# Designing a minibinder against *Marinobacter nauticus* acylphosphatase

## The starting design and how it sits

The target is acylphosphatase from *Marinobacter nauticus*, a member of a family of small enzymes that hydrolyse acyl phosphates. The binder is a 74-residue helical miniprotein.

Target sequence: MTINRWHLLVSGKVQGVYYRASTEQKARELGLTGWVRNLPDGRVEIVAEGEPLQLKALHEWCHEGPERAVVDEVAAQELPATQEFTDFRTTH

Starting binder sequence: GEFSEEEEKMYREMIEDIIDSAEFRGLAELLKSSKDGIVIKFKSPEAYEKFREMAREPMPRKEFERLMRQLRVQ

Co-folded model of the target and the binder:
Amino acid sequence: MTINRWHLLVSGKVQGVYYRASTEQKARELGLTGWVRNLPDGRVEIVAEGEPLQLKALHEWCHEGPERAVVDEVAAQELPATQEFTDFRTTH
Amino acid sequence: GEFSEEEEKMYREMIEDIIDSAEFRGLAELLKSSKDGIVIKFKSPEAYEKFREMAREPMPRKEFERLMRQLRVQ
Repeated sequence: MTINRWHLLVSGKVQGVYYRASTEQKARELGLTGWVRNLPDGRVEIVAEGEPLQLKALHEWCHEGPERAVVDEVAAQELPATQEFTDFRTTH
Repeated sequence: GEFSEEEEKMYREMIEDIIDSAEFRGLAELLKSSKDGIVIKFKSPEAYEKFREMAREPMPRKEFERLMRQLRVQ
């Protein structure tokens, strides 16, 4: 089992539209751990760990998001896995 | 009326996402969320009006009206 870590930054009309809760739900469905939060600059920040195919699926979903979101860009960067997470949660 | 468990969760998460957004941060605090209703403390009357605008725009009219019927402002 390979565990990778991705850092995602989501731009657009993505705060105040249920994006964090929808991300949490999707990540749990995919078996990913990590967190999601709203950034002060209006973006949504995600850190996720898990298997490469599931991380790719989350990344693909992030371009869509929940119905009310308008996603302009999803910037992705792979990072060294830490395996520090036991769940996926919304944070501040 | 009461919210179902699923409805309460949905409204709470929507409210939290608005309150913790860049354009709203620091203007309100969610004090209580239950099946019986939601209590929010707004920093000012202007913050309340901004919340109404932000909640109304992305929300279907029936959901918005139901939220506002169950919302208590402190």

Structures and outcomes here are all computed; no experiment stands behind any of them.

The binder lays its first helix and the loop after it across the target's 15–20 segment. Binder Asp17 sits at the centre: its side chain hydrogen-bonds to the backbone of target Gly16, Val17 and Tyr18 and forms a salt bridge with target Arg20. Binder Asp20 also pairs with Arg20, while binder Glu13 and Met14 lie against Tyr18. In the loop, binder Ser21 and Ala22 meet target Gln15. Farther away, binder Glu57 and Pro58 in helix 2 reach target Lys13 and Arg68.

## Helix 2 beside target Arg68

Trial 1 makes the edit Pro58Ala. Binder Pro58 packs against target Arg68 and hydrogen-bonds to it through its backbone. Per the model, Pro58Ala probably enhances recognition of the target, and by a large margin, so it joins the running best. The new Ala58 makes only marginal contact with target Gly16 and Arg68, while binder Met14 gains packing on target Val17. Direct contacts at position 58 shrink, so they don't explain the gain; alanine suits a helix better than proline, which may help.

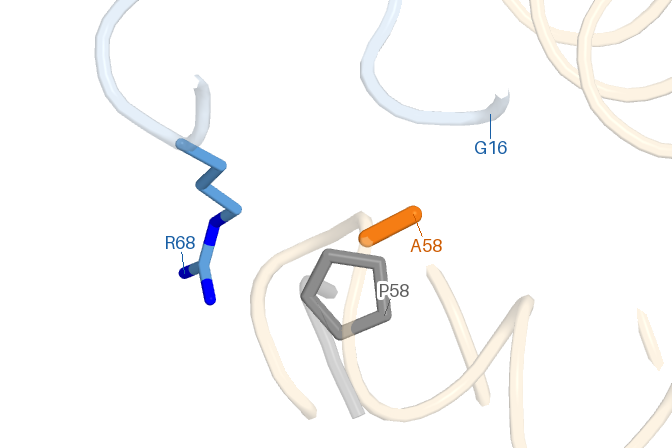
Pro58Ala in close-up, old side chain gray and new one orange, with target Gly16 and Arg68 in blue. Throughout, dashed lines are the polar contacts of just the one model drawn; a bond that most other predictions lack is treated as absent in the text.

## The end of helix 1 and target Arg20

Trial 2 makes the edit Ala22Lys. Binder Ala22, in the loop after helix 1, hydrogen-bonds to target Gln15 through its backbone and packs on target Pro40. Relative to the running best, Ala22Lys is predicted to bind about the same, and it is not carried forward. Lys22 keeps the backbone bond and now packs on target Asp41 and Gly42. Its positive charge is at least compatible with nearby Asp41, though any benefit seems to be offset.

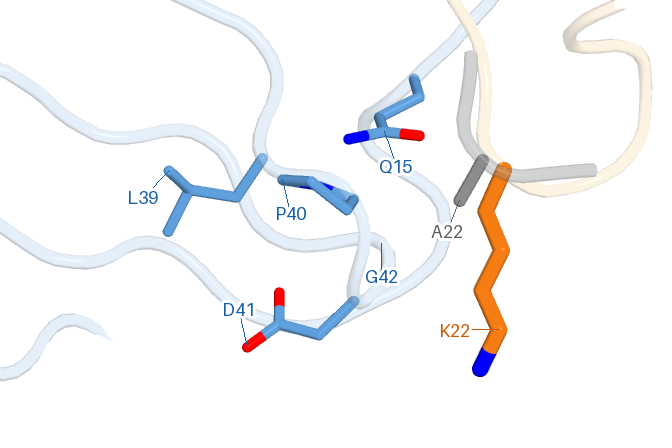
Ala22Lys in close-up, with target Gln15, Leu39, Pro40, Asp41 and Gly42.

Trial 3 makes the edit Glu16Asp. Binder Glu16, on helix 1, touches target Arg20 only through a backbone hydrogen bond. Applied to this binder, Glu16Asp is predicted to be beneficial for binding the target, a plain gain, and it is carried forward. Asp16 keeps that bond and adds a salt bridge with Arg20, plus a hydrogen bond and packing with target His92. The shorter acid probably fits better between these two partners.

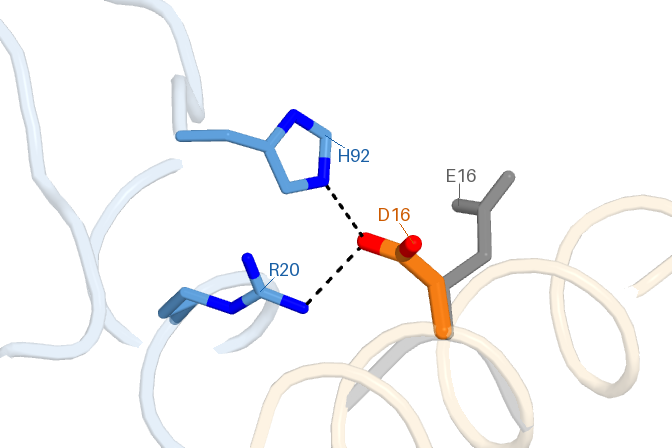
Glu16Asp in close-up, with target Arg20 and His92.

## Helix 1 over target Tyr18, and the loop at Gln15

Trial 4 makes the edit Met14Trp. Binder Met14 packs on target Val17 and Tyr18. Mutation: Met14Trp; predicted binding call: roughly unchanged relative to the running best, which stays as it was. Trp14 still packs on Tyr18 but no longer on Val17. Its larger aromatic surface may roughly compensate for the lost contact.

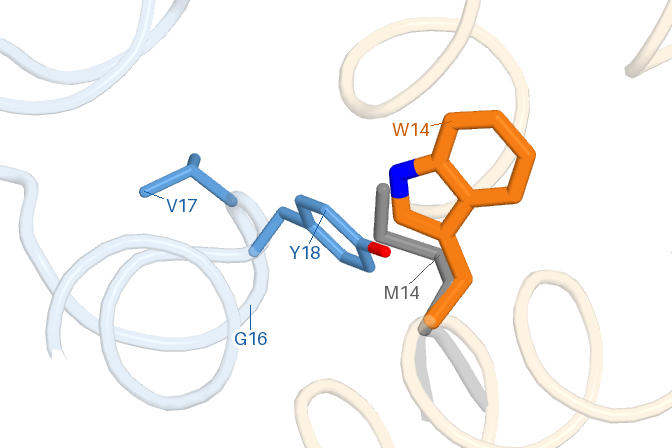
Met14Trp in close-up, with target Gly16, Val17 and Tyr18.

Trial 5 makes the edit Ser21His. Binder Ser21 is a small loop residue packed on target Gln15. With Ser21His introduced, the predicted affinity of the binder for the target falls sharply, and the edit is dropped. His21 still packs on Gln15, but binder Ile18 loses its packing on target Gly16. The bulkier ring may disturb the close fit here.

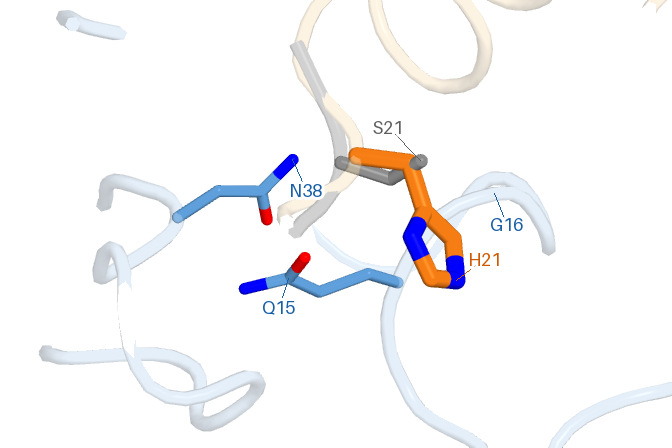
Ser21His in close-up, with target Gln15, Gly16 and Asn38.

Trial 6 makes the edit Ala22Asp. Binder Ala22 now contacts the target only through its backbone hydrogen bond to Gln15. Per the model, Ala22Asp probably impairs recognition of the target, severely, and it is not kept. Asp22 retains the bond and packs on target Gly42, while binder Met14 and Ile18 lose their packing on Val17 and Gly16. A negative charge near target Asp41 is a likely source of repulsion, in contrast to the tolerated lysine.

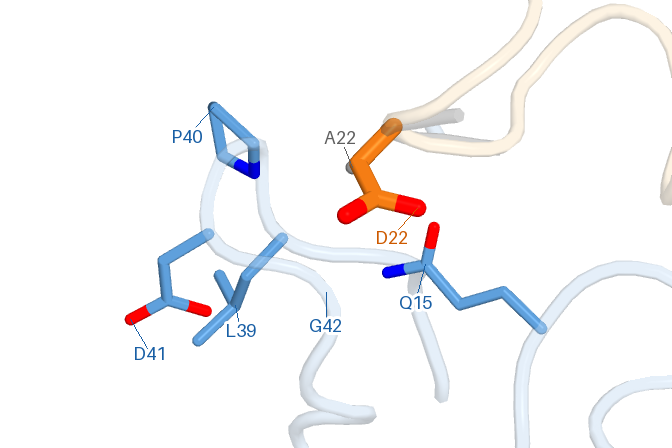
Ala22Asp in close-up, with target Gln15, Leu39, Pro40, Asp41 and Gly42.

Trial 7 makes the edit Ser21Ala, at the residue that packs on target Gln15. Relative to the running best, Ser21Ala is predicted to bind less well, a plain loss, and it is set aside. Ala21 still packs on Gln15, but binder Met14 loses Val17, and binder Asp20 bonds to target Asn38 through its side chain instead of its backbone. Alanine is small enough, so the missing polar hydroxyl may be what matters.

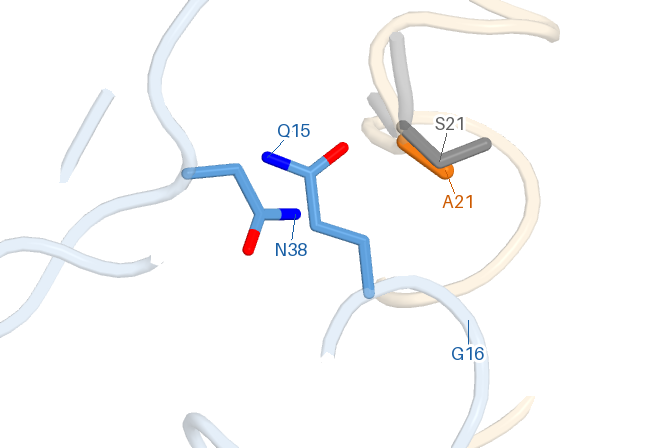
Ser21Ala in close-up, with target Gln15, Gly16 and Asn38.

## The outer edge of helix 1 and the loop at Asn38

Trial 8 makes the edit Met10Arg. Binder Met10, near the start of helix 1, packs on target Tyr18. Applied to this binder, Met10Arg is predicted to be about neutral for binding the target, and the running best stands. Arg10 packs on Tyr18 as well; a long side chain of either kind seems able to cover the ring.

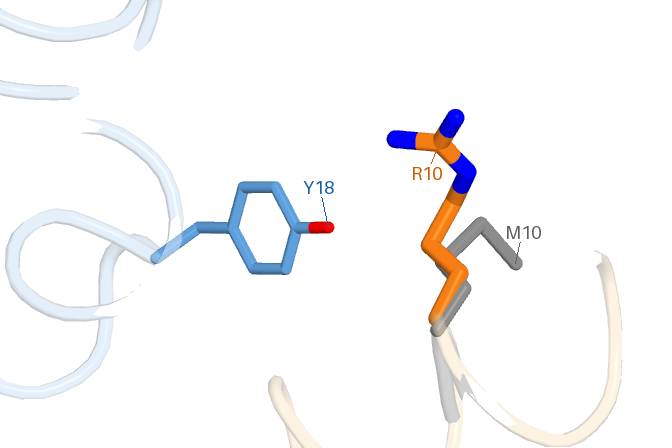
Met10Arg in close-up, with target Tyr18.

Trial 9 makes the edit Arg25Asp. Binder Arg25, in the loop, only grazes target Asn38, Leu39 and Pro40. Mutation: Arg25Asp; predicted binding call: strongly weakened relative to the running best, so it is not carried forward. Asp25 has no lasting contact with the target, and binder Asp16 loses its hydrogen bond to His92. The loss of a long, positively charged side chain is the likely problem.

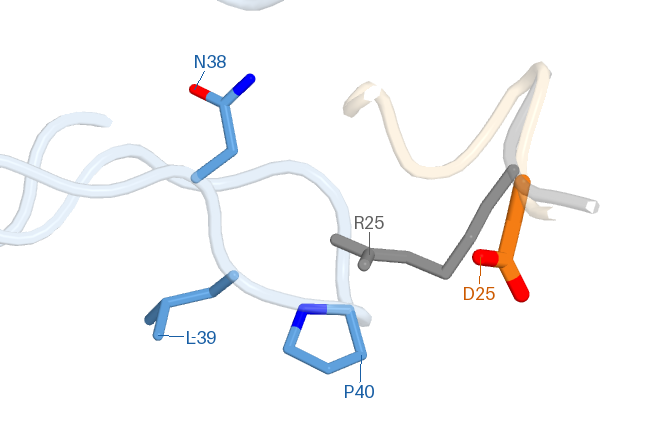
Arg25Asp in close-up, with target Asn38, Leu39 and Pro40.

Trial 10 makes the edit Phe24Met. Binder Phe24, next door in the loop, has no lasting contact with the target. With Phe24Met introduced, the predicted affinity of the binder for the target rises, a plain gain, and the edit joins the running best. Met24 does not touch the target either. However, the side chain of binder Arg25 now hydrogen-bonds to the backbone of target Asn38, and binder Asp17 adds a backbone hydrogen bond to the same residue. The benefit is probably indirect, through the loop's neighbours.

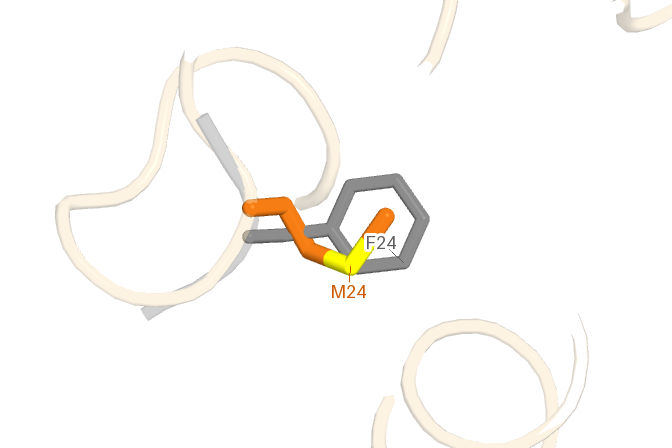
Phe24Met in close-up, with no target residue near enough to be drawn.

## The loop and helix 1 on the updated design

Trial 11 makes the edit Ser21His again, now alongside Met24. Binder Ser21 still packs on target Gln15. Per the model, Ser21His probably impairs recognition of the target, again by a large margin, and it is rejected. His21 keeps Gln15, but binder Asp17 and Asp20 lose their backbone hydrogen bonds to target Asn38, and binder Arg25 loses its packing on Pro40. Histidine's bulk remains the simplest explanation.

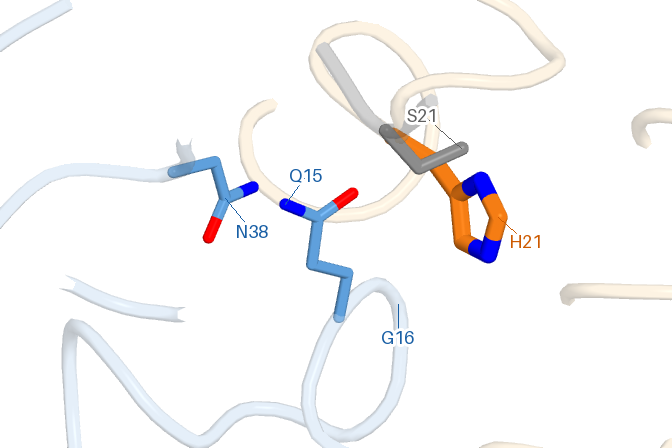
Ser21His on the updated design, with target Gln15, Gly16 and Asn38.

Trial 12 returns to Met14Trp, where binder Met14 packs on target Val17 and Tyr18. Relative to the running best, Met14Trp is this time predicted to bind less well, a plain loss, and methionine stays. Trp14 holds Tyr18 but misses Val17, and binder Asp17 loses its packing on Arg20. The large, rigid ring may be harder to fit here than flexible methionine.

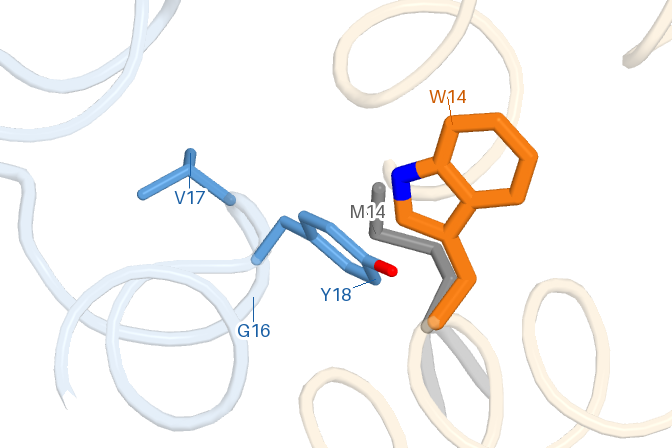
Met14Trp on the updated design, with target Gly16, Val17 and Tyr18.

## Helix 3, then back to the loop

Trial 13 makes the edit Glu63Gln. Binder Glu63, on helix 3, has no lasting contact with the target. Applied to this binder, Glu63Gln is predicted to be strongly detrimental to binding the target, and it is not kept. The model does not settle on a reliable placement for the variant, so there are no new contacts to read. The edit removes a negative charge, but the contacts do not show why that would matter.

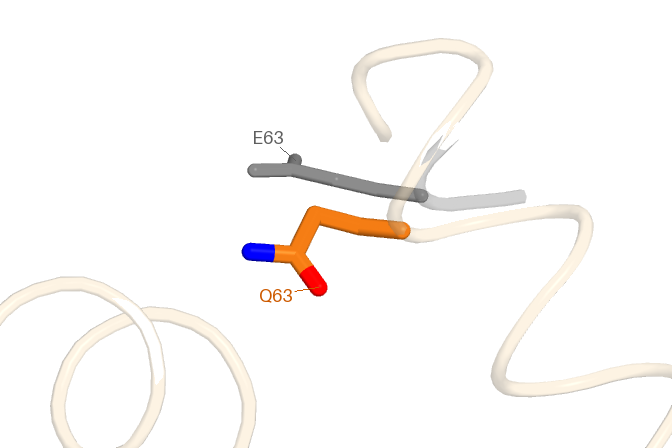
Glu63Gln laid onto the earlier design's pose, with no target residue near enough to be drawn.

Trial 14 makes the edit Ala22Lys again; binder Ala22 holds target Gln15 through its backbone. Mutation: Ala22Lys; predicted binding call: about unchanged relative to the running best, so alanine remains. Lys22 keeps the bond and packs on target Asp41 and Gly42, as before. The added contacts again appear to bring no net gain.

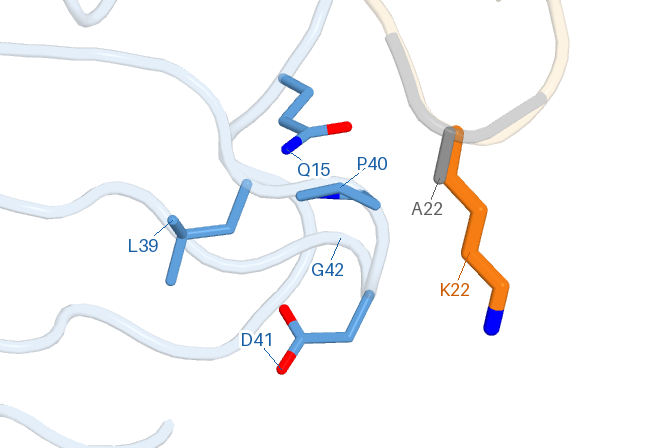
Ala22Lys on the updated design, with target Gln15, Leu39, Pro40, Asp41 and Gly42.

Trial 15 makes the edit Arg25Trp. Binder Arg25 now hydrogen-bonds through its side chain to the backbone of target Asn38 and packs on Pro40. With Arg25Trp introduced, the predicted affinity of the binder for the target falls steeply, and the edit is dropped. The variant's placement is too uncertain to list contacts. Tryptophan offers size but no positive charge, which may be why it cannot stand in for arginine.

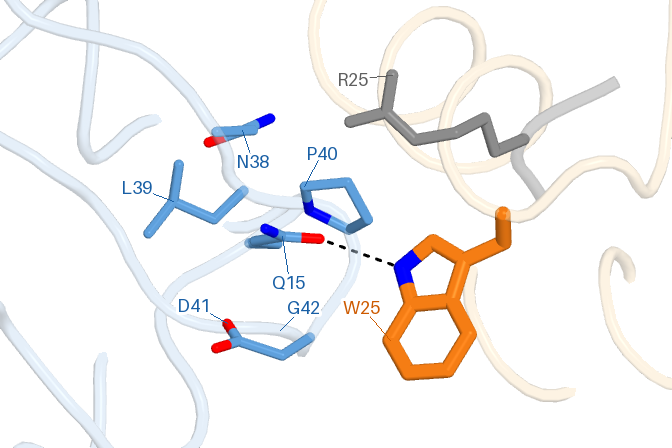
Arg25Trp in close-up, with target Gln15, Asn38, Leu39, Pro40, Asp41 and Gly42.

## Charged positions facing the target's arginines and Asn38

Trial 16 makes the edit Asp16Glu, restoring the original residue. Binder Asp16 holds target Arg20 by salt bridge and backbone hydrogen bond, and also contacts His92. Per the model, Asp16Glu probably impairs recognition of the target, a plain loss, and aspartate stays. Glu16 keeps only the backbone bond to Arg20. Since the charge is the same, side-chain length is the likely difference.

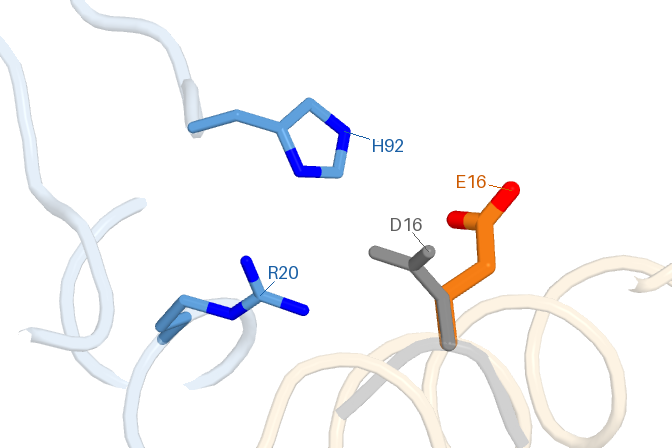
Asp16Glu in close-up, with target Arg20 and His92.

Trial 17 makes the edit Glu57Arg. Binder Glu57, on helix 2, hydrogen-bonds to target Arg68 through its backbone. Relative to the running best, Glu57Arg is predicted to bind less well, a plain loss, and it is not carried forward. Arg57 keeps that bond, while binder Asp17 loses its packing on Arg20. Bringing a positive charge towards Arg68 may be unfavourable.

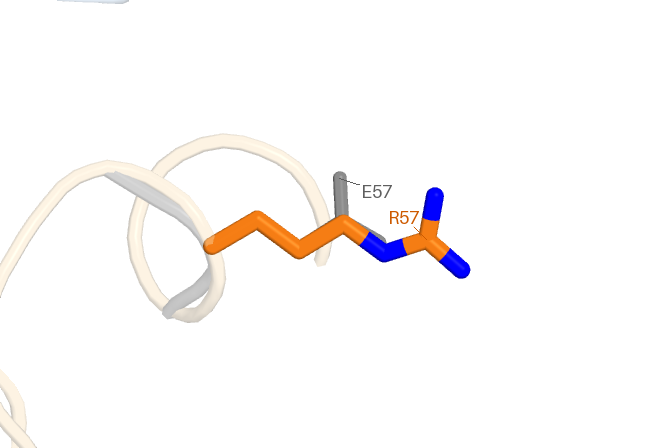
Glu57Arg in close-up, with no target residue near enough to be drawn.

Trial 18 makes the edit Arg25Asn. Binder Arg25 again starts with its side-chain hydrogen bond to the backbone of target Asn38 and its packing on Pro40. Applied to this binder, Arg25Asn is predicted to be strongly detrimental to binding the target, so arginine is retained. No dependable placement emerges for the variant. Asparagine is polar but shorter and uncharged, which fits the pattern at this position.

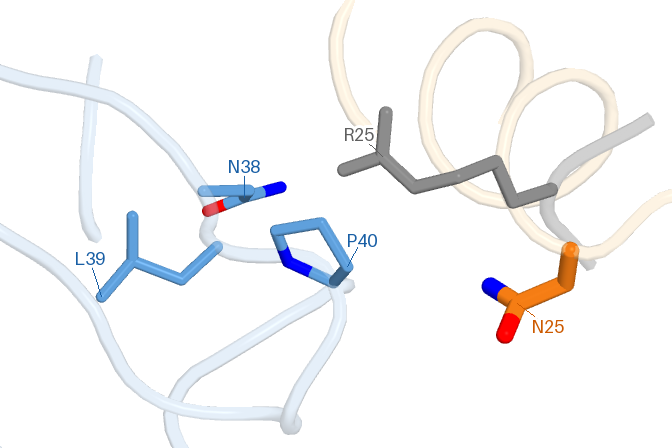
Arg25Asn laid onto the earlier design's pose, with target Asn38, Leu39 and Pro40.

## The best design and what this target wants

The overall best design is the one reached in trial 10, carrying Pro58Ala, Glu16Asp and Phe24Met. It is predicted to be far better than the start.

Final binder sequence: GEFSEEEEKMYREMIDDIIDSAEMRGLAELLKSSKDGIVIKFKSPEAYEKFREMAREAMPRKEFERLMRQLRVQ

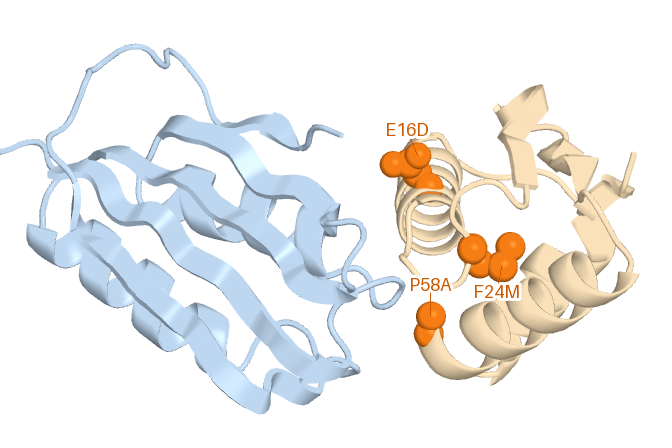
The whole final complex, target pale blue and binder pale orange, with the side chains that differ from the start as orange spheres.

The predictions favor an acidic helix 1 facing target Arg20. At position 16 they prefer aspartate to glutamate, a preference seen in both directions. Asp17 and Asp20 carry many of the modelled contacts with Arg20 and Asn38, but neither is varied, so their importance is inferred from the contacts alone.

The loop is less forgiving in the model. Position 21 favors serine: histidine and alanine are both predicted to lose, histidine more heavily. Position 22 accepts alanine or lysine, but a negative charge there is best avoided. Position 25 favors arginine, since aspartate, tryptophan and asparagine are all predicted to do much worse. Methionine is favored over phenylalanine at 24, though neither touches the target.

Against target Tyr18, position 10 is predicted to tolerate methionine or arginine. Methionine is the safer choice at 14, where tryptophan ranges from neutral to worse in the predictions. On helix 2, alanine is favored over proline at 58, and arginine at 57 is best avoided. The predictions also favor keeping Glu63, though the reason remains unclear.